The target was a PadR family transcriptional regulator from a Gemmatimonadota bacterium, possibly just one domain of it.

Target sequence: MPGITPLTYQILLALADGDGHGYGIIKEIEQRSGSTSAPSTGALYLALQRMEGEGLIQEAPARPGDDARRRYYRLSAKGRRRAEQESIHLAVLVAAARDKKLIVGGAS

Starting minibinder: SEEEKKFEKLLEELIEKFTEAMKGAKSEEEKEKIFDKYAKTFEALAEEADEEKLREKAFDFMDELFDLYQAFMKQ

The predicted pose of the binder on its target:
Amino acid sequence: MPGITPLTYQILLALADGDGHGYGIIKEIEQRSGSTSAPSTGALYLALQRMEGEGLIQEAPARPGDDARRRYYRLSAKGRRRAEQESIHLAVLVAAARDKKLIVGGAS
Amino acid sequence: SEEEKKFEKLLEELIEKFTEAMKGAKSEEEKEKIFDKYAKTFEALAEEADEEKLREKAFDFMDELFDLYQAFMKQ
Repeated sequence: MPGITPLTYQILLALADGDGHGYGIIKEIEQRSGSTSAPSTGALYLALQRMEGEGLIQEAPARPGDDARRRYYRLSAKGRRRAEQESIHLAVLVAAARDKKLIVGGAS
Repeated sequence: SEEEKKFEKLLEELIEKFTEAMKGAKSEEEKEKIFDKYAKTFEALAEEADEEKLREKAFDFMDELFDLYQAFMKQ
């Protein structure tokens, strides 16, 4: 169950380009998927705890000048591999959905 | 600013109330429900904030809330 949920994948995507913190991750998920699809704040943090426990993400260094409370995360090597695997899996499913005409106006 | 100081004081008071509630919790399930309740409160405060720096402040305290939650879960 962990590591294949939509929320887990969204968090991995948010960290793919660099370190991020909870608010930054939420903002990216909202921007990508719309505010109605974004997780509740509590759900996000519990997912971060689970993903850290599974070794998918790890704590990253604090940034100078930021509030001392702010906690940053980065993908582990395991997390990056899992994100790559899931991305390939989803690409295959999207191709199948496109072949079956389930994607309307989904160019590119 | 005075608005930022008032907002920060409110968040500090919520952290104190969270801590007291966690001390009374008897199970991991109860602790998780308390965490969810306070996370929703911080989220609502962030949504009501009309400045980005207030929203960021709410989430900085949310990170503190989460650190405290994890500490209580280890007990």

All structures and outcomes here were computed, not measured, so the effect of each substitution is a prediction.

We begin with E52P+Q70D, both in the binder's third helix. E52 had a hydrogen bond and packing with target Y23 and a salt bridge to target K27, while Q70 only grazed target Q49 and E52. Predicted affinity fell sharply. Proline kept just a faint touch on Y23, and aspartate one on target R71. Lost polar contacts and a proline straining the helix were plausible causes, though the substitutions could not be separated. The starting design remained the template, the best design so far.

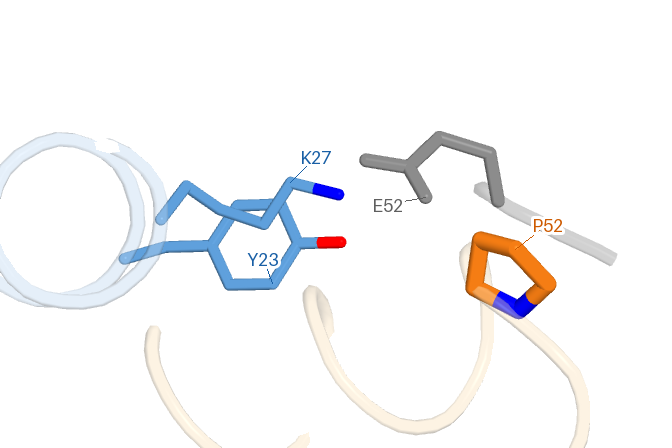
E52P beside target Y23 and K27, with the old side chain in gray, the new one in orange and target residues in blue. Dashes in these pictures mark polar contacts in a single prediction; only those that persist from model to model count as bonds in the text.

E43N+E52L paired the same position with one in the second helix, where E43 had packed and hydrogen bonded against target T41. The modelled interface deteriorated badly. Asparagine kept both interactions with T41, but leucine hardly reached target Y23 and had no charge to offer target K27. That pointed tentatively toward position 52, without clearing position 43.

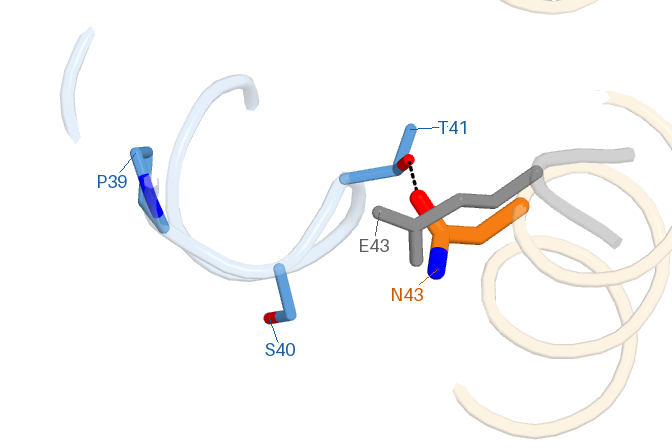
E43N with target P39, S40 and T41.

Next came E4K+D67S. E4, in the first helix, had no steady contact with the target, and the binder's D67, in the third, formed a salt bridge with target R71. Predicted affinity rose, and this mutant became the template. K4 remained unengaged, while S67 hydrogen bonded to R71. Binder D63 and F66 now packed against that arginine too, and binder Q70 gained a hydrogen bond to target Q49. A small, neutral serine may have let R71 settle closer, although a contribution from K4 could not be excluded.

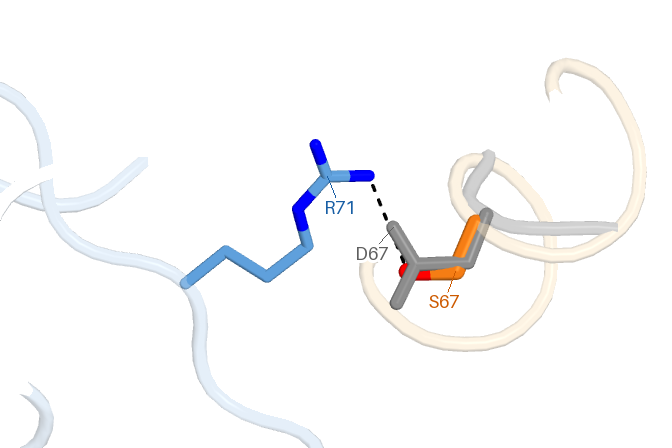
D67S with target R71.

F66H changed a third-helix ring that lay against target Y45, Q49 and R71. Here the modelled interface deteriorated. Histidine still packed on Y45 and Q49, and it made hydrogen bonds to Q49, R71 and the Y45 backbone, while binder Q70 lost its bond to Q49. The new bonds apparently did not make up for losing a larger, more hydrophobic ring.

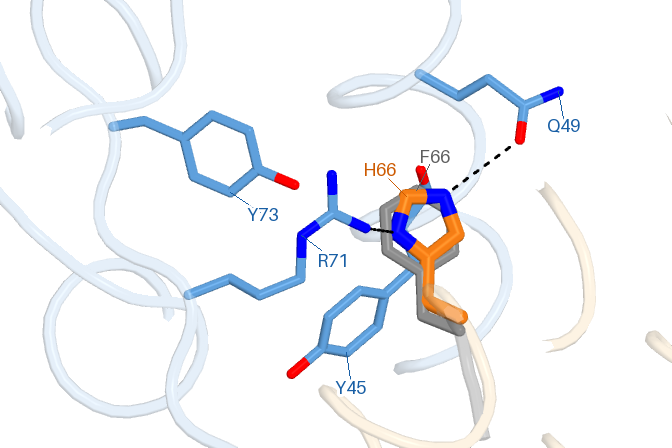
F66H among target Y45, Q49, R71 and Y73.

E52M+E56D altered neighbouring turns of the third helix. Both glutamates rested on target Y23, with E52 also bonding to it and pairing with target K27. The result was a fall in predicted affinity. D56 stayed against the tyrosine, but methionine only brushed it. Every replacement of binder E52 had now lost the same polar contacts, suggesting a need for the carboxylate, though each had come with a second substitution.

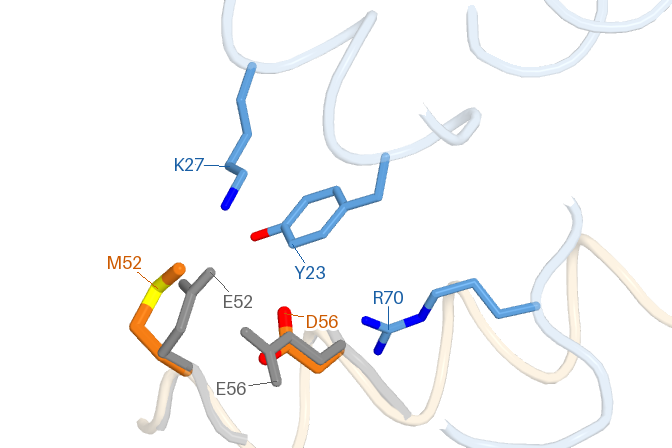
E52M+E56D near target Y23, K27 and R70.

E43M stood alone, replacing the glutamate that lay on target T41 and hydrogen bonded to its backbone. Predicted affinity dropped steeply. Methionine packed on target T41 and G42 without that bond, and binder E32, F35 and Y69 all came away from target L46. The glutamate may have helped seat the second helix, so that changing it disturbed packing some distance away.

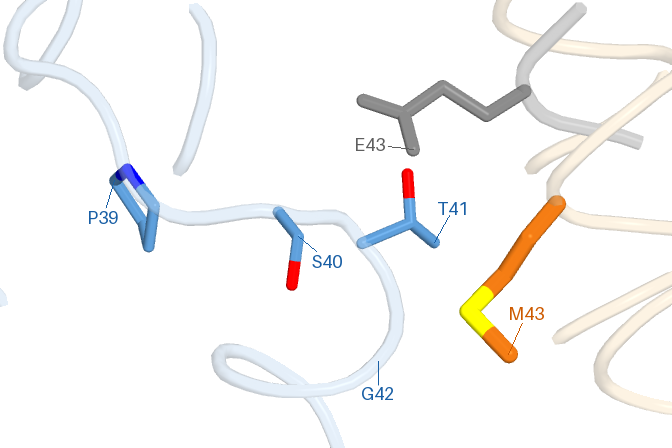
E43M beside target P39, S40, T41 and G42.

With D63L we reach the middle of the third helix. D63 had packed among target Y45, R70 and R71, hydrogen bonding to Y45 and to the backbone of R71. The modelled interface deteriorated severely, and the binder could no longer be placed with confidence. There were thus no new contacts to read, but leucine, though similar in shape, could supply neither the hydrogen bonds nor a negative charge beside the arginines.

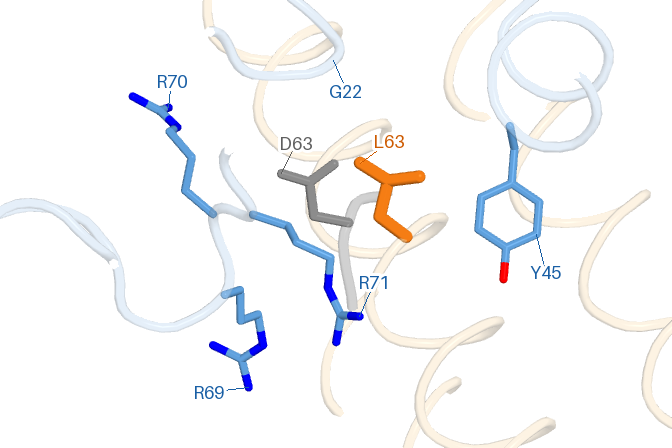
D63L with target G22, Y45, R69, R70 and R71.

E56H exchanged a glutamate whose only steady contact was packing on target Y23. Predicted affinity held about level, and the template was kept. Histidine leaned on the same tyrosine, so this contact seemed not to require a negative charge.

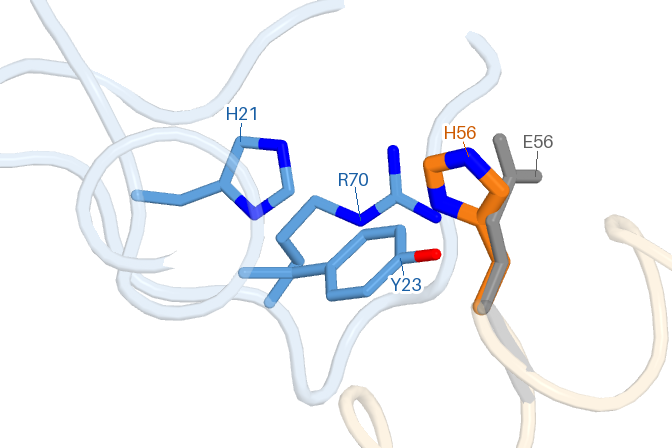
E56H near target H21, Y23 and R70.

F59L changed the third-helix phenylalanine that sat against target Y23 and I26. A large fall in predicted affinity followed. Leucine kept both partners and added target T41, yet binder E32 and F35 left target L46, and F35 left Y45 as well. The local contacts did not explain the loss; perhaps the branched side chain shifted how the binder sat.

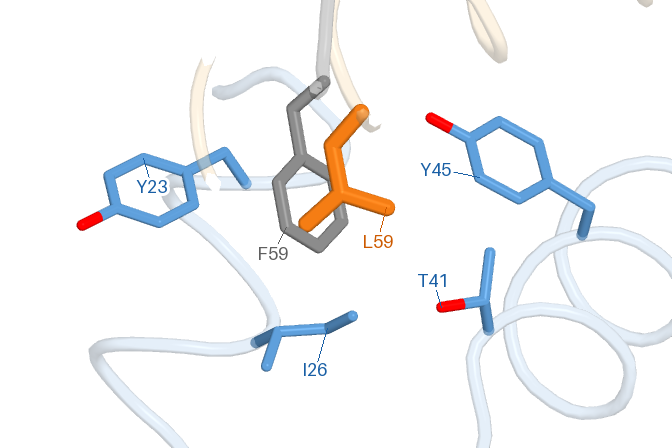
F59L among target Y23, I26, T41 and Y45.

E8V lay in the first helix, at a glutamate with no lasting target contact. The modelled interface was essentially unchanged. Valine made no steady contact either, which presumably explained the indifference, and it was not carried forward.

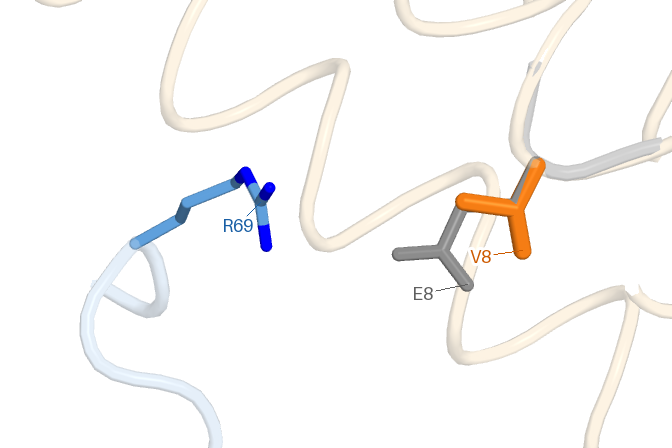
E8V with target R69.

D36M replaced a second-helix aspartate that just skimmed target G42. The modelled interface improved, making this mutant the new template. Methionine packed against target G42 and L46, and binder F59 gained contact with target T41. Glycine leaves the surface of a helix open and leucine is hydrophobic, so a long, flexible, nonpolar side chain probably covered this patch better than a short charged one.

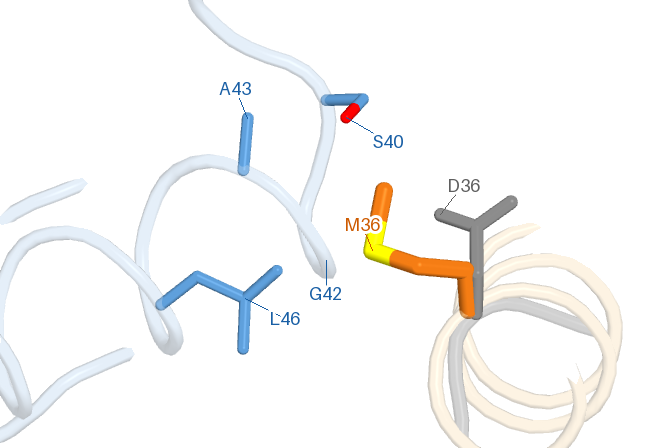
D36M beside target S40, G42, A43 and L46.

F59G+Q70K combined two third-helix substitutions. F59 by now touched target Y23, I26 and T41, and Q70 hydrogen bonded to target Q49 and R71. Predicted affinity scarcely moved, so the template stayed. Glycine made only glancing contact with target Y23 and Y45, while lysine formed salt bridges with the target's E52 and E59. These may have offset the missing ring, or the ring may have mattered less than F59L suggested. Either way, size alone could not explain position 59.

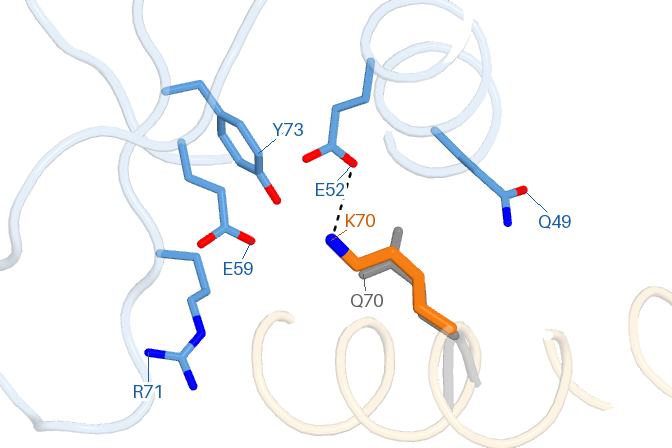
Q70K with target Q49, E52, E59, R71 and Y73.

In E43L+E56M, the outgoing glutamates had packed on target T41 and Y23, respectively. Predicted affinity declined. Each new side chain kept its predecessor's partner, although binder F59 lost touch with T41. The contacts offered little explanation, but the earlier single substitutions made position 43 the likelier cause.

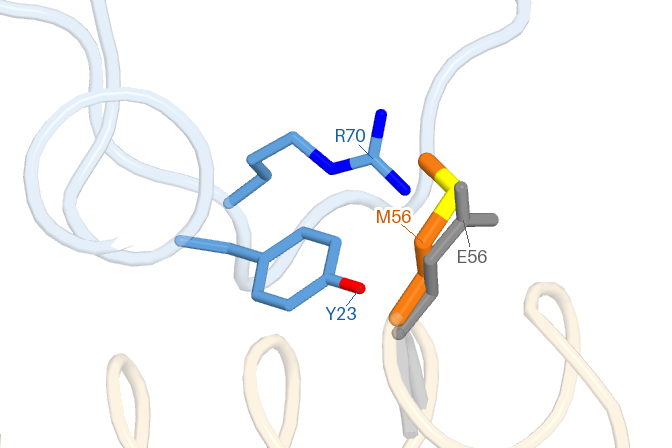
E56M near target Y23 and R70.

L65M concerned a third-helix leucine that made no steady contact with the target. There was no appreciable change in the modelled interface. Methionine likewise stayed out of contact, as might be expected of a conservative exchange off the binding face, and the template kept its leucine.

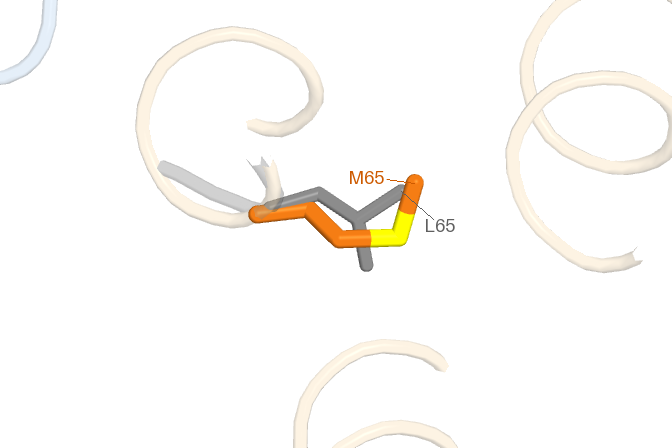
L65M, with no target residue close enough to be drawn.

Now take E56Y+F66V. E56 had rested on target Y23, and F66 on target Y45, Q49 and R71. The modelled interface deteriorated markedly. Tyrosine spread across target H21, Y23 and R70 and hydrogen bonded to K27, while valine kept all the phenylalanine's partners. Valine covers less surface and favors helices less, which, alongside F66H, suggested a need for the large nonpolar ring. The bulky tyrosine could also have contributed.

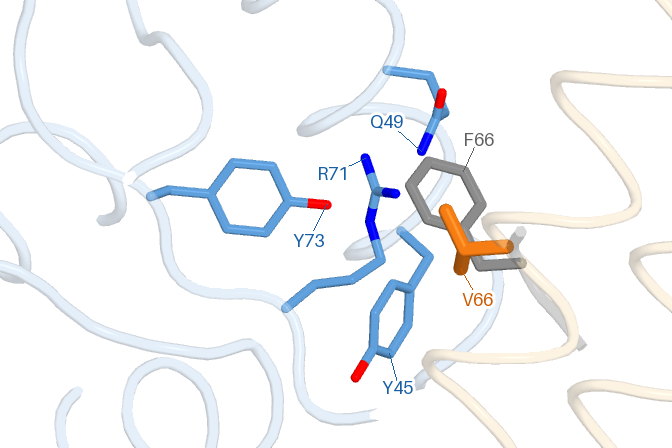
F66V among target Y45, Q49, R71 and Y73.

F61Y+D63K altered the third helix where it faced the target's arginine-rich loop. F61 had packed on target R69, and D63 had lain against R70 and R71, bonding to Y45 and the R71 backbone. Predicted affinity plunged, and no reliable binding arrangement emerged. A positive lysine among arginines was the obvious suspect, especially after D63L, but the tyrosine's share was unknown.

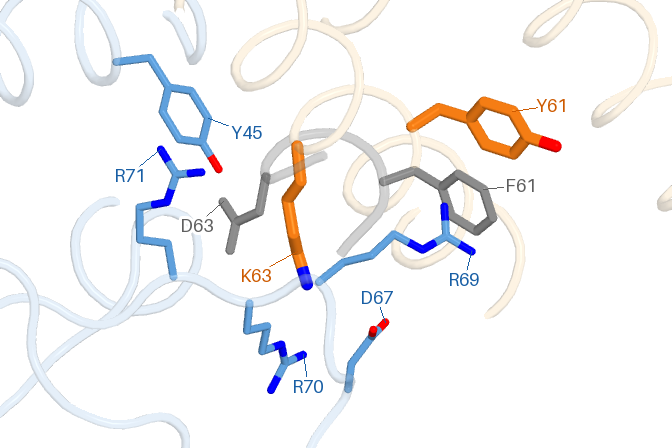
F61Y+D63K with target Y45, D67, R69, R70 and R71.

D63E lengthened that same aspartate, the partner of target Y45, R70 and R71, by one carbon. This lowered predicted affinity. Glutamate kept the hydrogen bond to Y45 and packed on Y45, R69 and R70, but its backbone bond moved from target R71 to G22. Keeping the charge seemed to preserve a definite binding arrangement, while the fit against R71 apparently depended on aspartate's shorter reach.

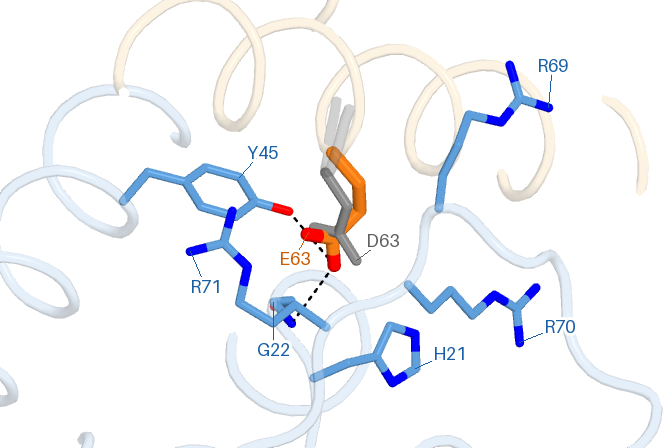
D63E among target H21, G22, Y45, R69, R70 and R71.

F35M replaced a second-helix ring that packed against target Y45 and L46. The modelled interface deteriorated. Methionine held on to L46 alone, while binder Y69 lost contact with L46 and binder F59 with target T41. A broad, rigid ring probably bridged the tyrosine and leucine in a way that a slender chain could not.

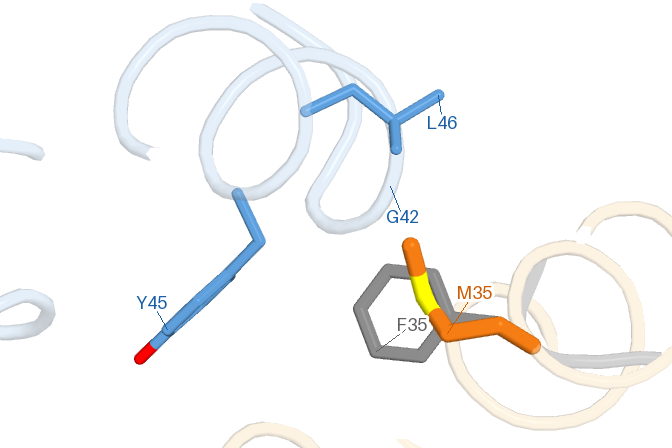
F35M beside target G42, Y45 and L46.

R55W+F61E changed a third-helix arginine that barely reached target Y23 and the phenylalanine lying on target R69. Predicted affinity fell a long way. Tryptophan packed on Y23 and glutamate formed a salt bridge with R69, but binder E52 no longer packed on Y23. The indole may have crowded E52, or removing F61 may have cost useful packing; the pair did not tell us which.

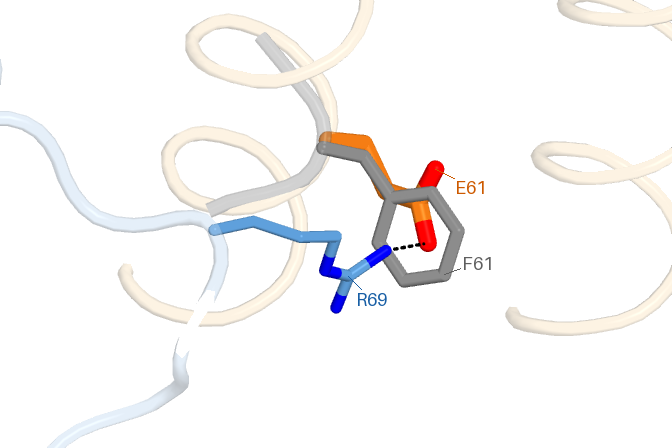
F61E with target R69.

The best design overall was therefore E4K+D67S+D36M, with a confidently modelled interface and a predicted affinity far above that of the start.

Final sequence: SEEKKKFEKLLEELIEKFTEAMKGAKSEEEKEKIFMKYAKTFEALAEEADEEKLREKAFDFMDELFSLYQAFMKQ

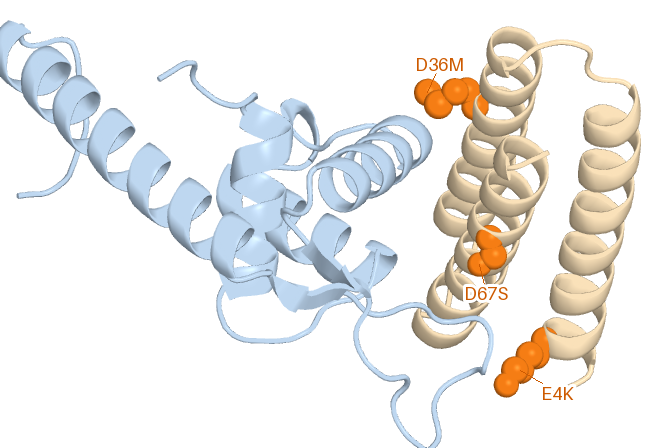
The final complex, with the target in pale blue, the binder in pale orange and the side chains that differ from the start as orange spheres.

So what did this target want? The predictions favored an interface carried by the binder's second and third helices. At its centre was a short acidic side chain, D63, bonding to target Y45 and the R71 backbone. Large nonpolar rings were preferred around Y45, with F35 reaching target L46 and F66 reaching Q49 and R71. A flexible hydrophobic residue, M36, suited the patch at target G42 and L46, and a small polar one, S67, appeared to suit R71, although it was only tested together with E4K.

Toward the edges, the predictions favored keeping binder E43 against target T41 and, on evidence from paired substitutions, binder E52 against target Y23 and K27 and binder F61 against target R69. Binder positions 8 and 65 tolerated the changes tried, and position 56 accepted histidine. Position 59 remained ambiguous, since leucine was costly there while glycine was tolerated alongside K70.

The changes they disfavored were a nonpolar, positive or longer side chain at binder position 63, hydrophobic replacements for the glutamates at 43 and 52, and smaller or more polar substitutes for the rings at 35 and 66. A new hydrogen bond or salt bridge was not enough by itself to raise predicted affinity, and the clearest gain from a single substitution came from covering a nonpolar patch while leaving the established contacts in place.